A binder for this site on the DUF5069 domain-containing protein has to satisfy two kinds of chemistry at once. Aromatic and other nonpolar groups, spread over loops and helices, offer surface to bury, but they lie among charged side chains that need either water or a suitable partner.

The target sequence: MDTYIPLISSGTAGPLGVLHLPRFWLKASLEARGRLDSRYPGCGKGFDQMTLNDLGLDRAATLAFIRDSRPTYPQFEAWVKRQPGVKLDAASIEKHNAAVRGYIHDDETRRGVLKNNGLPDDDTAVKDAIRLNDLDSWQEFHEAVLK

The starting binder, a 126-residue nanobody: EVQLLESGGGEVQPGGSLRLSCAASGFIFRRFAMSWYRQAPGKQREWVSTISTDGSTSYAESVKGRFTISRDNAKNTLYLQMSSLRAEDTAVYYCAALFFFGSPGNPKDPDFYDYWGQGTLVTVKP

Predicted structure:
């Protein structure tokens, strides 16, 4: 069975304007079908859990909806908007997006990503989680599919 | 399926040594930070040590200088060398895996870990 590297960036938002939400949907959808590449754990930790918390979404209910209904991304956003207590006001979304953009990976994670990409860890190195996680996913995609 | 299988537990006299192993399968071991946790009877699960994907290590203050964490990525195995063991080290020891690139995460918070082993008992005699 074919598996996929999740290539949607945490820096990407859909029509709701919530960063990471499309990557969350992709990873959870792939996991529910047994198609998420084993290089990546399933949905639920890191930015995944942070996004659920910031929107006020129940983890079990959200994963069950994706598993059971197999929504397109727009159908997923529509479901999110209907959830009791969901936080989609402009201030909540801005706060969440700022936290995602501003996350700096620790030295160990940065060095691991840069080494795997053949990049030096000097004073100009990329440090933010969004770009480092993108480089990681692109490198793993190259190794799995293009090389 | 993911498995983390701990071994090496047992009884030891105070001041003794044990080496714990954790055999990993079903995931790409080199991409995960690995930790040891322990749980004494009647207590909460406690962080012991973490080794990151680049080999960097950290330790709980109560075990610094006595315990050494290491990993062998070629063998998909995590180790904990325990020495100068004390009665308070008596616990079930758990192996755990954290996907580092899923930050924000906290290696000292068990709720962030993706996979757990079933544990191996270490008993240090009074």
């Amino acid at each position: 069975m074919d598996t996929y590297i999740p290539l949607i960036s945490s820096g990407t938002a859909g029509p709701l304007g919530v960063l990471h939400l499309p990557r969350f949907w992709l990873k959870a959808s792939l996991e529910a079908r047994g198609r998420l590449d084993s290089r990546y754990p399933g949905c639920g930790k890191g930015f995944d859990q942070m996004t659920l918390n910031d929107l006020g979404l129940d983890r079990a209910a959200t994963l069950a909806f994706i598993r059971d209904s197999r929504p397109t991304y727009p159908q997923f956003e529509a479901w999110v908007k209907r959830q009791p207590g969901v936080k989609l006001d402009a201030a909540s979304i801005e706060k969440h997006n700022a936290a995602v953009r501003g996350y700096i990976h620790d030295d160990e994670t940065r060095r691991g990503v840069l080494k795997n990409n053949g990049l030096p860890d000097d004073d100009t190195a990329v440090k933010d989680a969004i770009r480092l996680n993108d480089l990681d996913s692109w490198q793993e995609f190259h190794e799995a599919v293009l090389k | 399926e993911v498995q983390l299988l701990e071994s090496g537990g047992g009884e030891v006299q105070p001041g003794g040594s044990l080496r714990l192993s954790c055999a990993a399968s079903g995931f790409i071991f080199r991409r995960f930070a690995m930790s040891w946790y322990r749980q004494a009877p009647g207590k909460q699960r406690e962080w012991v040590s973490t080794i990151s994907t680049d080999g960097s290590t950290s330790y709980a203050e109560s075990v610094k200088g006595r315990f050494t964490i290491s990993r062998d990525n070629a063998k998909n195995t995590l180790y904990l060398q325990m020495s100068s063991l004390r009665a308070e080290d008596t616990a079930v020891y758990y192996c755990a895996a954290l996907f580092f690139f899923g930050s924000p995460g906290n290696p000292k918070d068990p709720d962030f870990y993706d996979y757990w082993g079933q544990g191996t008992l270490v008993t240090v005699k009074p």

Nothing was measured in a laboratory: both the structures and the outcomes were computed. Residues are numbered sequentially along each chain, with no antibody scheme. Each design was made from the reference, meaning the best binder so far, and compared with it.

The first design, F101N+S103V, changed CDR3, the nanobody's third binding loop. F101 had rested against the target's T109, V113 and D136, with a backbone hydrogen bond to N133, while the binder's S103 lay against target Y103. The variant's predicted grip on the target loosened. No reliable bound arrangement emerged, so its contacts were unknown. Losing a large nonpolar ring could have been costly, as could crowding by the branched valine, but this design did not separate the two.

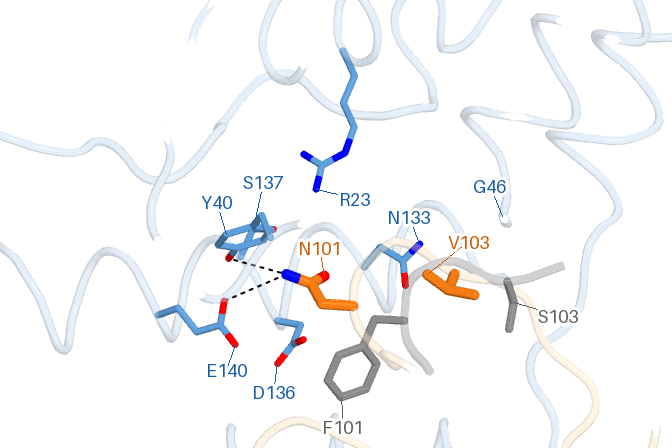
F101N+S103V near target N133, D136 and E140, with old side chains in gray, new ones in orange and target residues in blue. Each close-up shows one of several predicted models, with close polar atoms joined by dashes; the description keeps to bonds found in a majority of the models.

F99E replaced another CDR3 phenylalanine, which had leaned on the target's Y40 and P41. The computed effect was weaker binding, and the nanobody could not be placed with confidence. Tyrosine and proline rings make good partners for an aromatic side chain, whereas glutamate would probably have had to shed water there for little return.

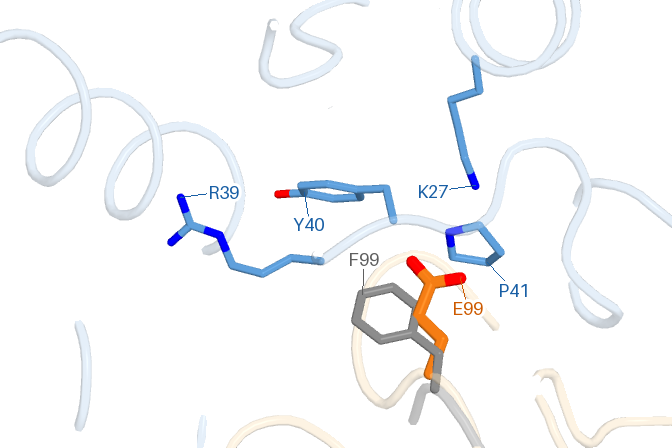
F99E beside target R39, Y40 and P41.

In CDR1, F32E altered a ring that had also covered target P41. With this mutation, the binder's modelled hold on the target loosened. Where the glutamate ended up was uncertain, but a proline offers a carboxylate neither a positive charge nor a hydrogen bond donor, which may explain the result.

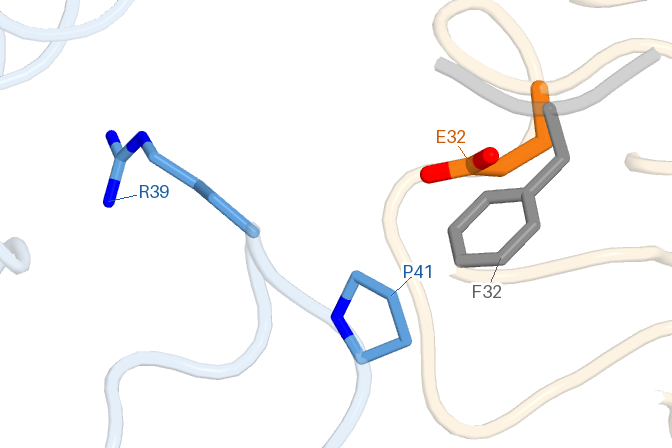
F32E near target R39 and P41, with the variant laid onto the reference's pose.

S52Q+F99M paired a CDR2 mutation, at a serine that had contacted target E108, with another replacement of the ring over target Y40 and P41. For this variant, the interface was predicted to bind worse, and its geometry was unresolved. Flexible methionine may have been a poor substitute for a flat ring, in keeping with F99E, although the longer glutamine could equally have been responsible.

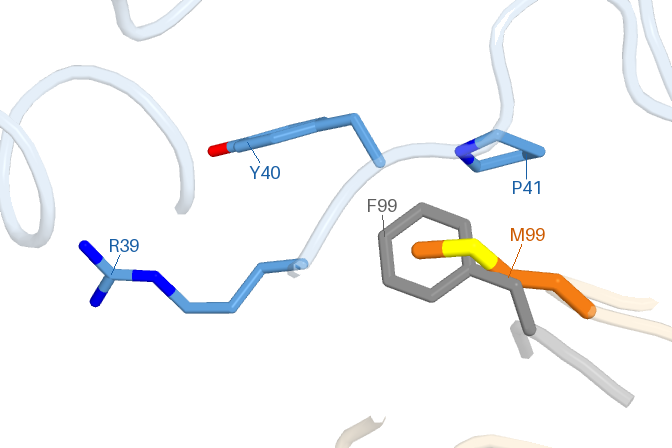
The F99M mutation beside target R39, Y40 and P41.

T53I+P104L changed a CDR2 threonine that had only grazed target E108 and a CDR3 proline that had nestled among the target's G46, F47, M50 and Y103. The bottom line was poorer predicted binding, with no trustworthy set of new contacts. The proline's closer involvement made its loss the likelier cause, since leucine differs in shape and does not restrain the backbone in the same way. Neither mutation was tested alone, however.

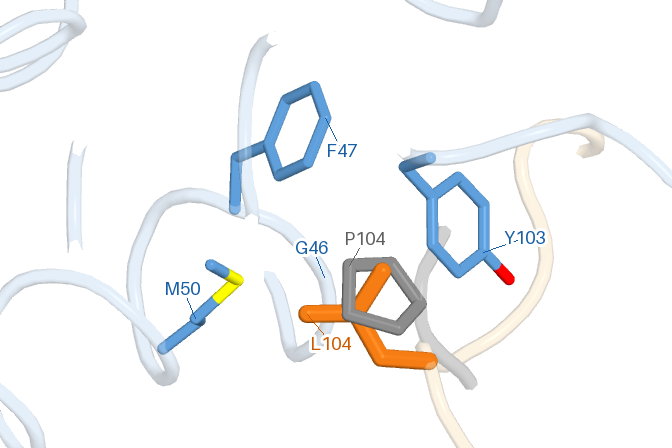
The P104L mutation among target G46, F47, M50 and Y103.

R31K exchanged one positive side chain for another in CDR1. The arginine had formed salt bridges with target D136 and E140, hydrogen bonded to the backbone of R39, and pressed against R39 and E140. When lysine was introduced into the reference, computed binding was weakened, and the complex became too uncertain to interpret. Charge alone was apparently insufficient: arginine's broad guanidinium group can reach several acceptors in a way that lysine's compact amine cannot easily copy.

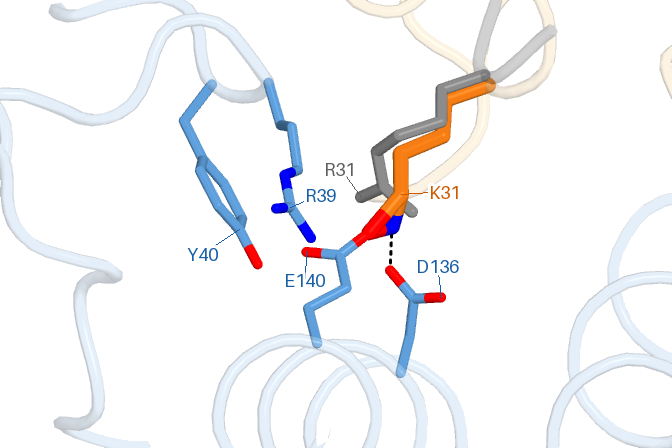
R31K with target R39, D136 and E140.

S103W put the largest side chain in place of the small CDR3 serine that had touched target Y103. The variant's grip was predicted to loosen. The tryptophan had no dependable placement, but a plausible reading was that this part of the loop ran too close to the target to accommodate it. That would also fit the earlier design containing S103V.

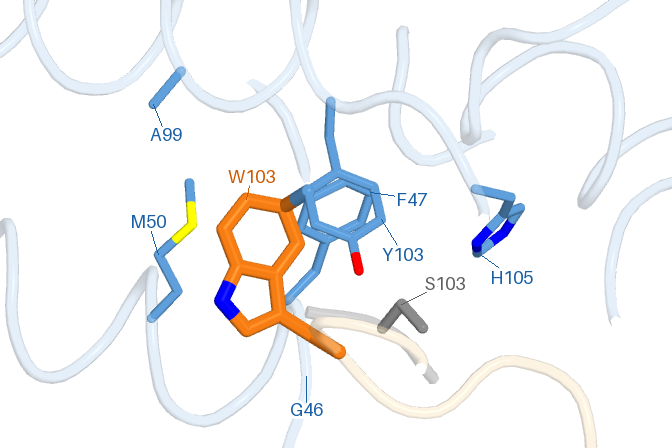
S103W near target F47, M50, Y103 and H105.

G102V added a side chain to the neighboring CDR3 glycine, whose backbone had hydrogen bonded to that of target F47. The expected effect was neither stronger nor weaker binding, so the starting nanobody remained the reference. Valine lacked that bond and only brushed target K45 and G46. These contacts did not explain why the loss was tolerated.

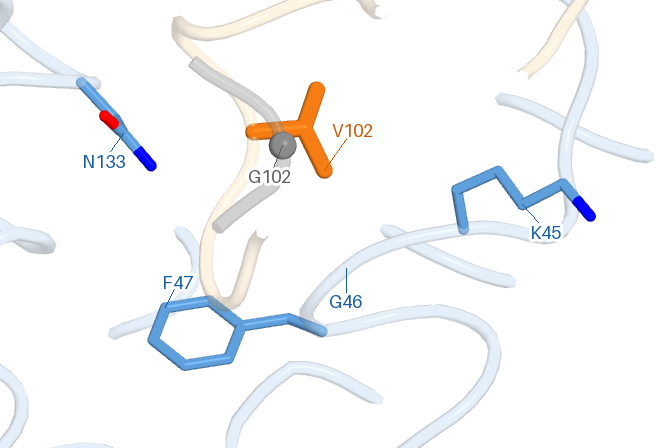
G102V beside target K45, G46 and F47.

F112Y added a hydroxyl to a CDR3 ring that had made glancing contact with target K45. With this mutation, the predicted hold was unchanged. Tyrosine met K45 just as lightly, suggesting a peripheral position where the extra polar group had little to gain or disturb.

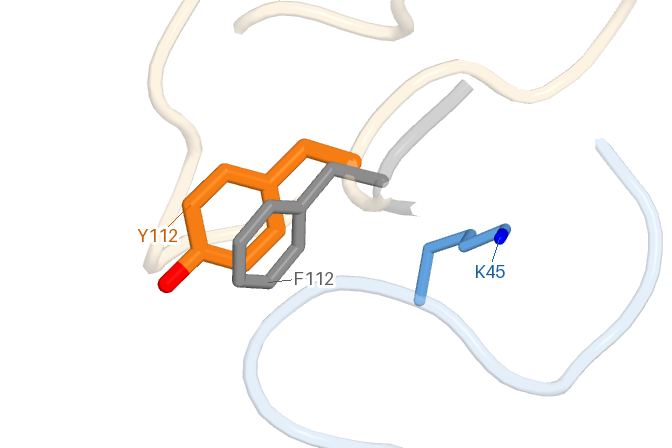
F112Y next to target K45.

D111Q removed a negative charge from a CDR3 residue whose backbone had hydrogen bonded to target K45. For this variant, the modelled interface bound about as well as before. Glutamine kept the same bond, which probably explains the tolerance, because a contact made through the main chain can often survive a change of side chain.

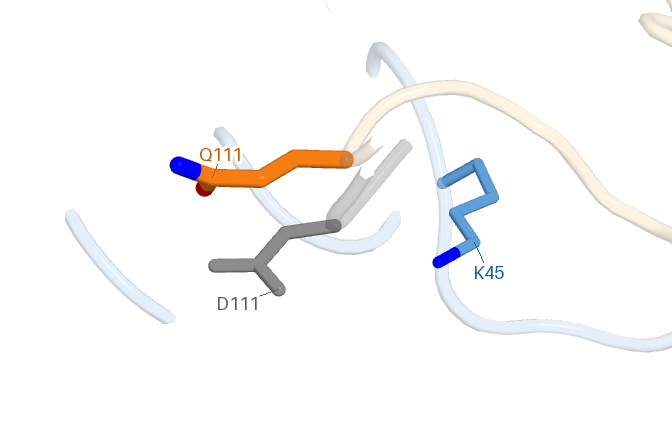
D111Q next to target K45.

G102Y placed an aromatic ring at the glycine that had paired with the backbone of target F47. On balance, predicted binding was unaffected, and the reference again stayed as it was. Tyrosine settled against target P41, K45 and G46, and the bond to F47 disappeared. Other hydrogen bonds from the binder's backbone shifted too: F100 gained one to target T109 and Y113 to target K45, while F101 lost its bond to target N133 and D111 its bond to K45. The gains and losses may have roughly cancelled.

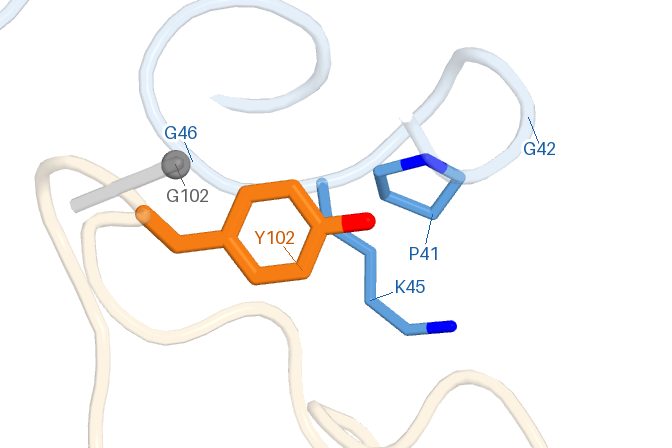
G102Y with target P41, G42, K45 and G46.

S103G stripped the side chain from the serine that had lain against target Y103. When it was introduced into the reference, computed binding improved, and this design became the new reference. Glycine lightly skimmed the target's G46, F47, Y103, H105 and N133. Taken with the tryptophan and valine designs, this suggested a tight space where less bulk, or glycine's wider range of backbone angles, let the loop sit more comfortably.

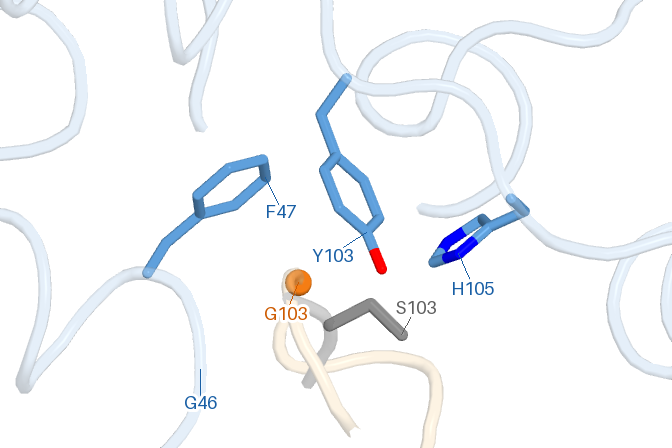
S103G among target G46, F47, Y103 and H105.

On that background, F100P replaced a CDR3 phenylalanine that had rested on target T109. The variant's predicted grip tightened greatly, and it became the reference. Proline made only faint contact with target H105 and T109, so direct contacts did not account for the gain. Because its ring restricts backbone rotation, proline may have held CDR3 in a shape suited to the site.

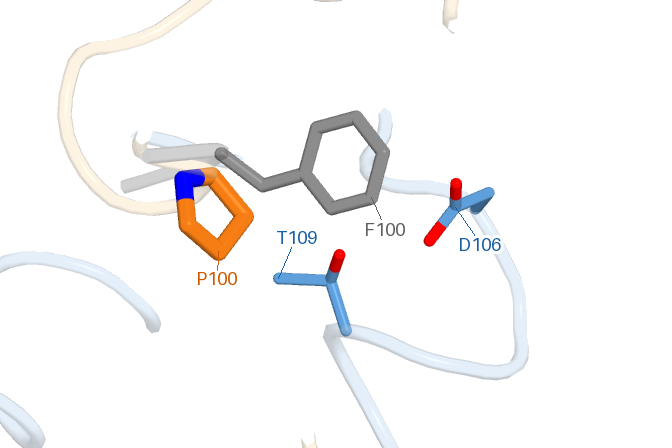
F100P near target D106 and T109.

I28T+G105S altered two loops. In CDR1, I28 had lain against target R39, and in CDR3 the backbone of G105 had hydrogen bonded to target Y103. The predicted effect was stronger binding, and both mutations were carried into the reference. T28 kept the contact with R39 and added hydrogen bonds to the backbones of target S38 and R39 and to the S38 side chain, along with a main-chain pairing with S38. S105 lost the glycine's bond and scarcely reached Y103. Threonine's hydroxyl therefore looked the likelier source of the gain, though no design isolated it.

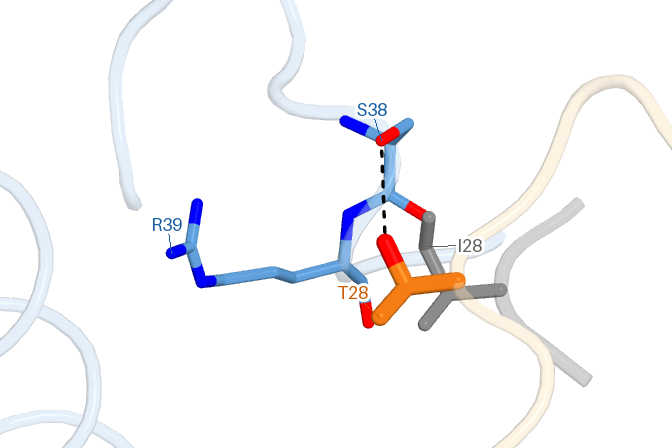
The I28T mutation beside target S38 and R39.

G26A added a methyl group to a CDR1 glycine that had been just within reach of target S38. With this mutation, the computed hold was essentially unchanged, and the reference kept its glycine. Alanine made no consistent contact with the target, as might be expected at the rim of an interface.

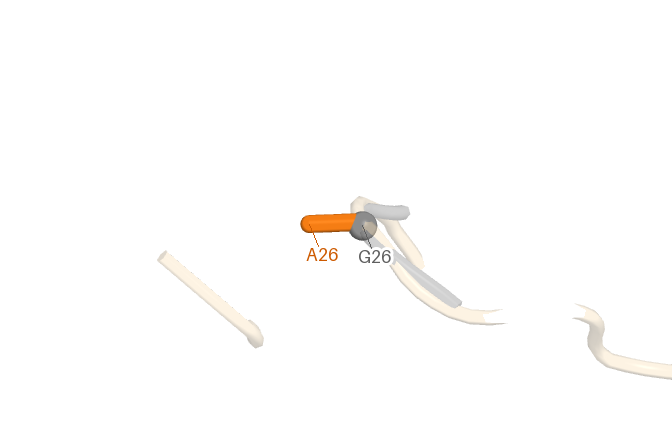
G26A, with no target residue close enough to be drawn.

R31L put a nonpolar side chain in place of the arginine that had linked target D136, E140 and the backbone of R39. For this variant, the interface was predicted to bind worse, so the mutation was not kept. Leucine still lay against R39 and E140, but the salt bridges and the hydrogen bond were gone, and the binder's T28 also lost a bond to the backbone of target S38. Together with R31K, this implied that neither bulk nor charge alone could replace arginine.

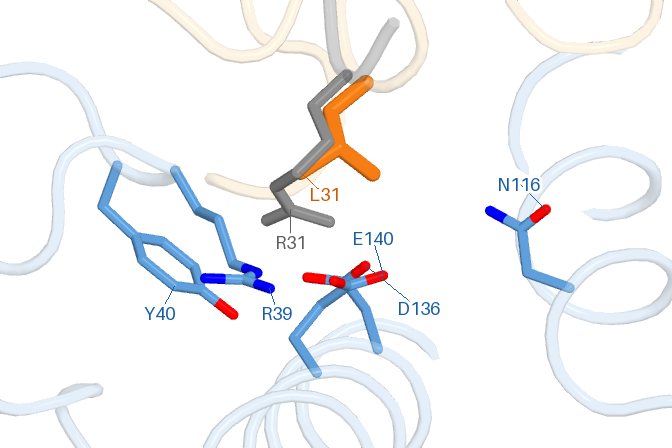
R31L with target R39, D136 and E140.

The best design overall was I28T+F100P+S103G+G105S, which had a confidently modelled interface and was predicted to bind far better than the starting nanobody.

Its sequence: EVQLLESGGGEVQPGGSLRLSCAASGFTFRRFAMSWYRQAPGKQREWVSTISTDGSTSYAESVKGRFTISRDNAKNTLYLQMSSLRAEDTAVYYCAALFPFGGPSNPKDPDFYDYWGQGTLVTVKP

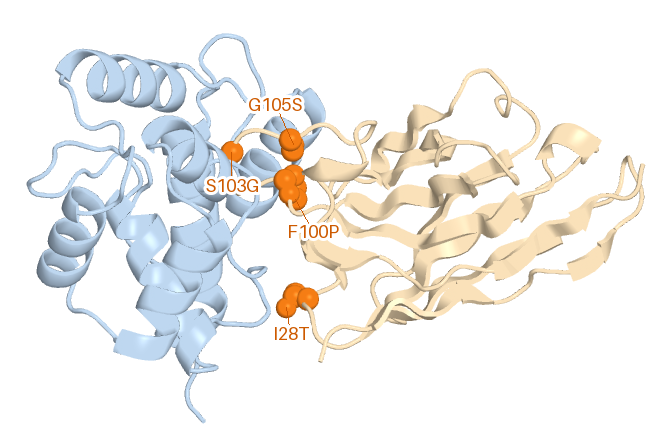
The whole final complex, with the target in pale blue, the binder in pale orange and the side chains that differ from the start as orange spheres.

The predictions favored a binder that met the target's polar edge through CDR1. That meant arginine at 31 for target D136, E140 and the R39 backbone, and probably threonine at 28 for hydrogen bonds around target S38. For nonpolar contact they favored phenylalanines at 32 and 99 around target P41. On the less direct evidence of paired mutations, they also favored keeping F101 against target T109 and V113, and P104 against target F47, M50 and Y103.

Loop shape appeared to matter as well, with proline preferred at binder position 100 and glycine at 103. Binder positions 26, 102, 111 and 112 accepted the substitutions tried without a clear benefit. The predictions argued against negative charge at 32 or 99, bulk at 103, and replacing R31, even with a residue as similar as lysine.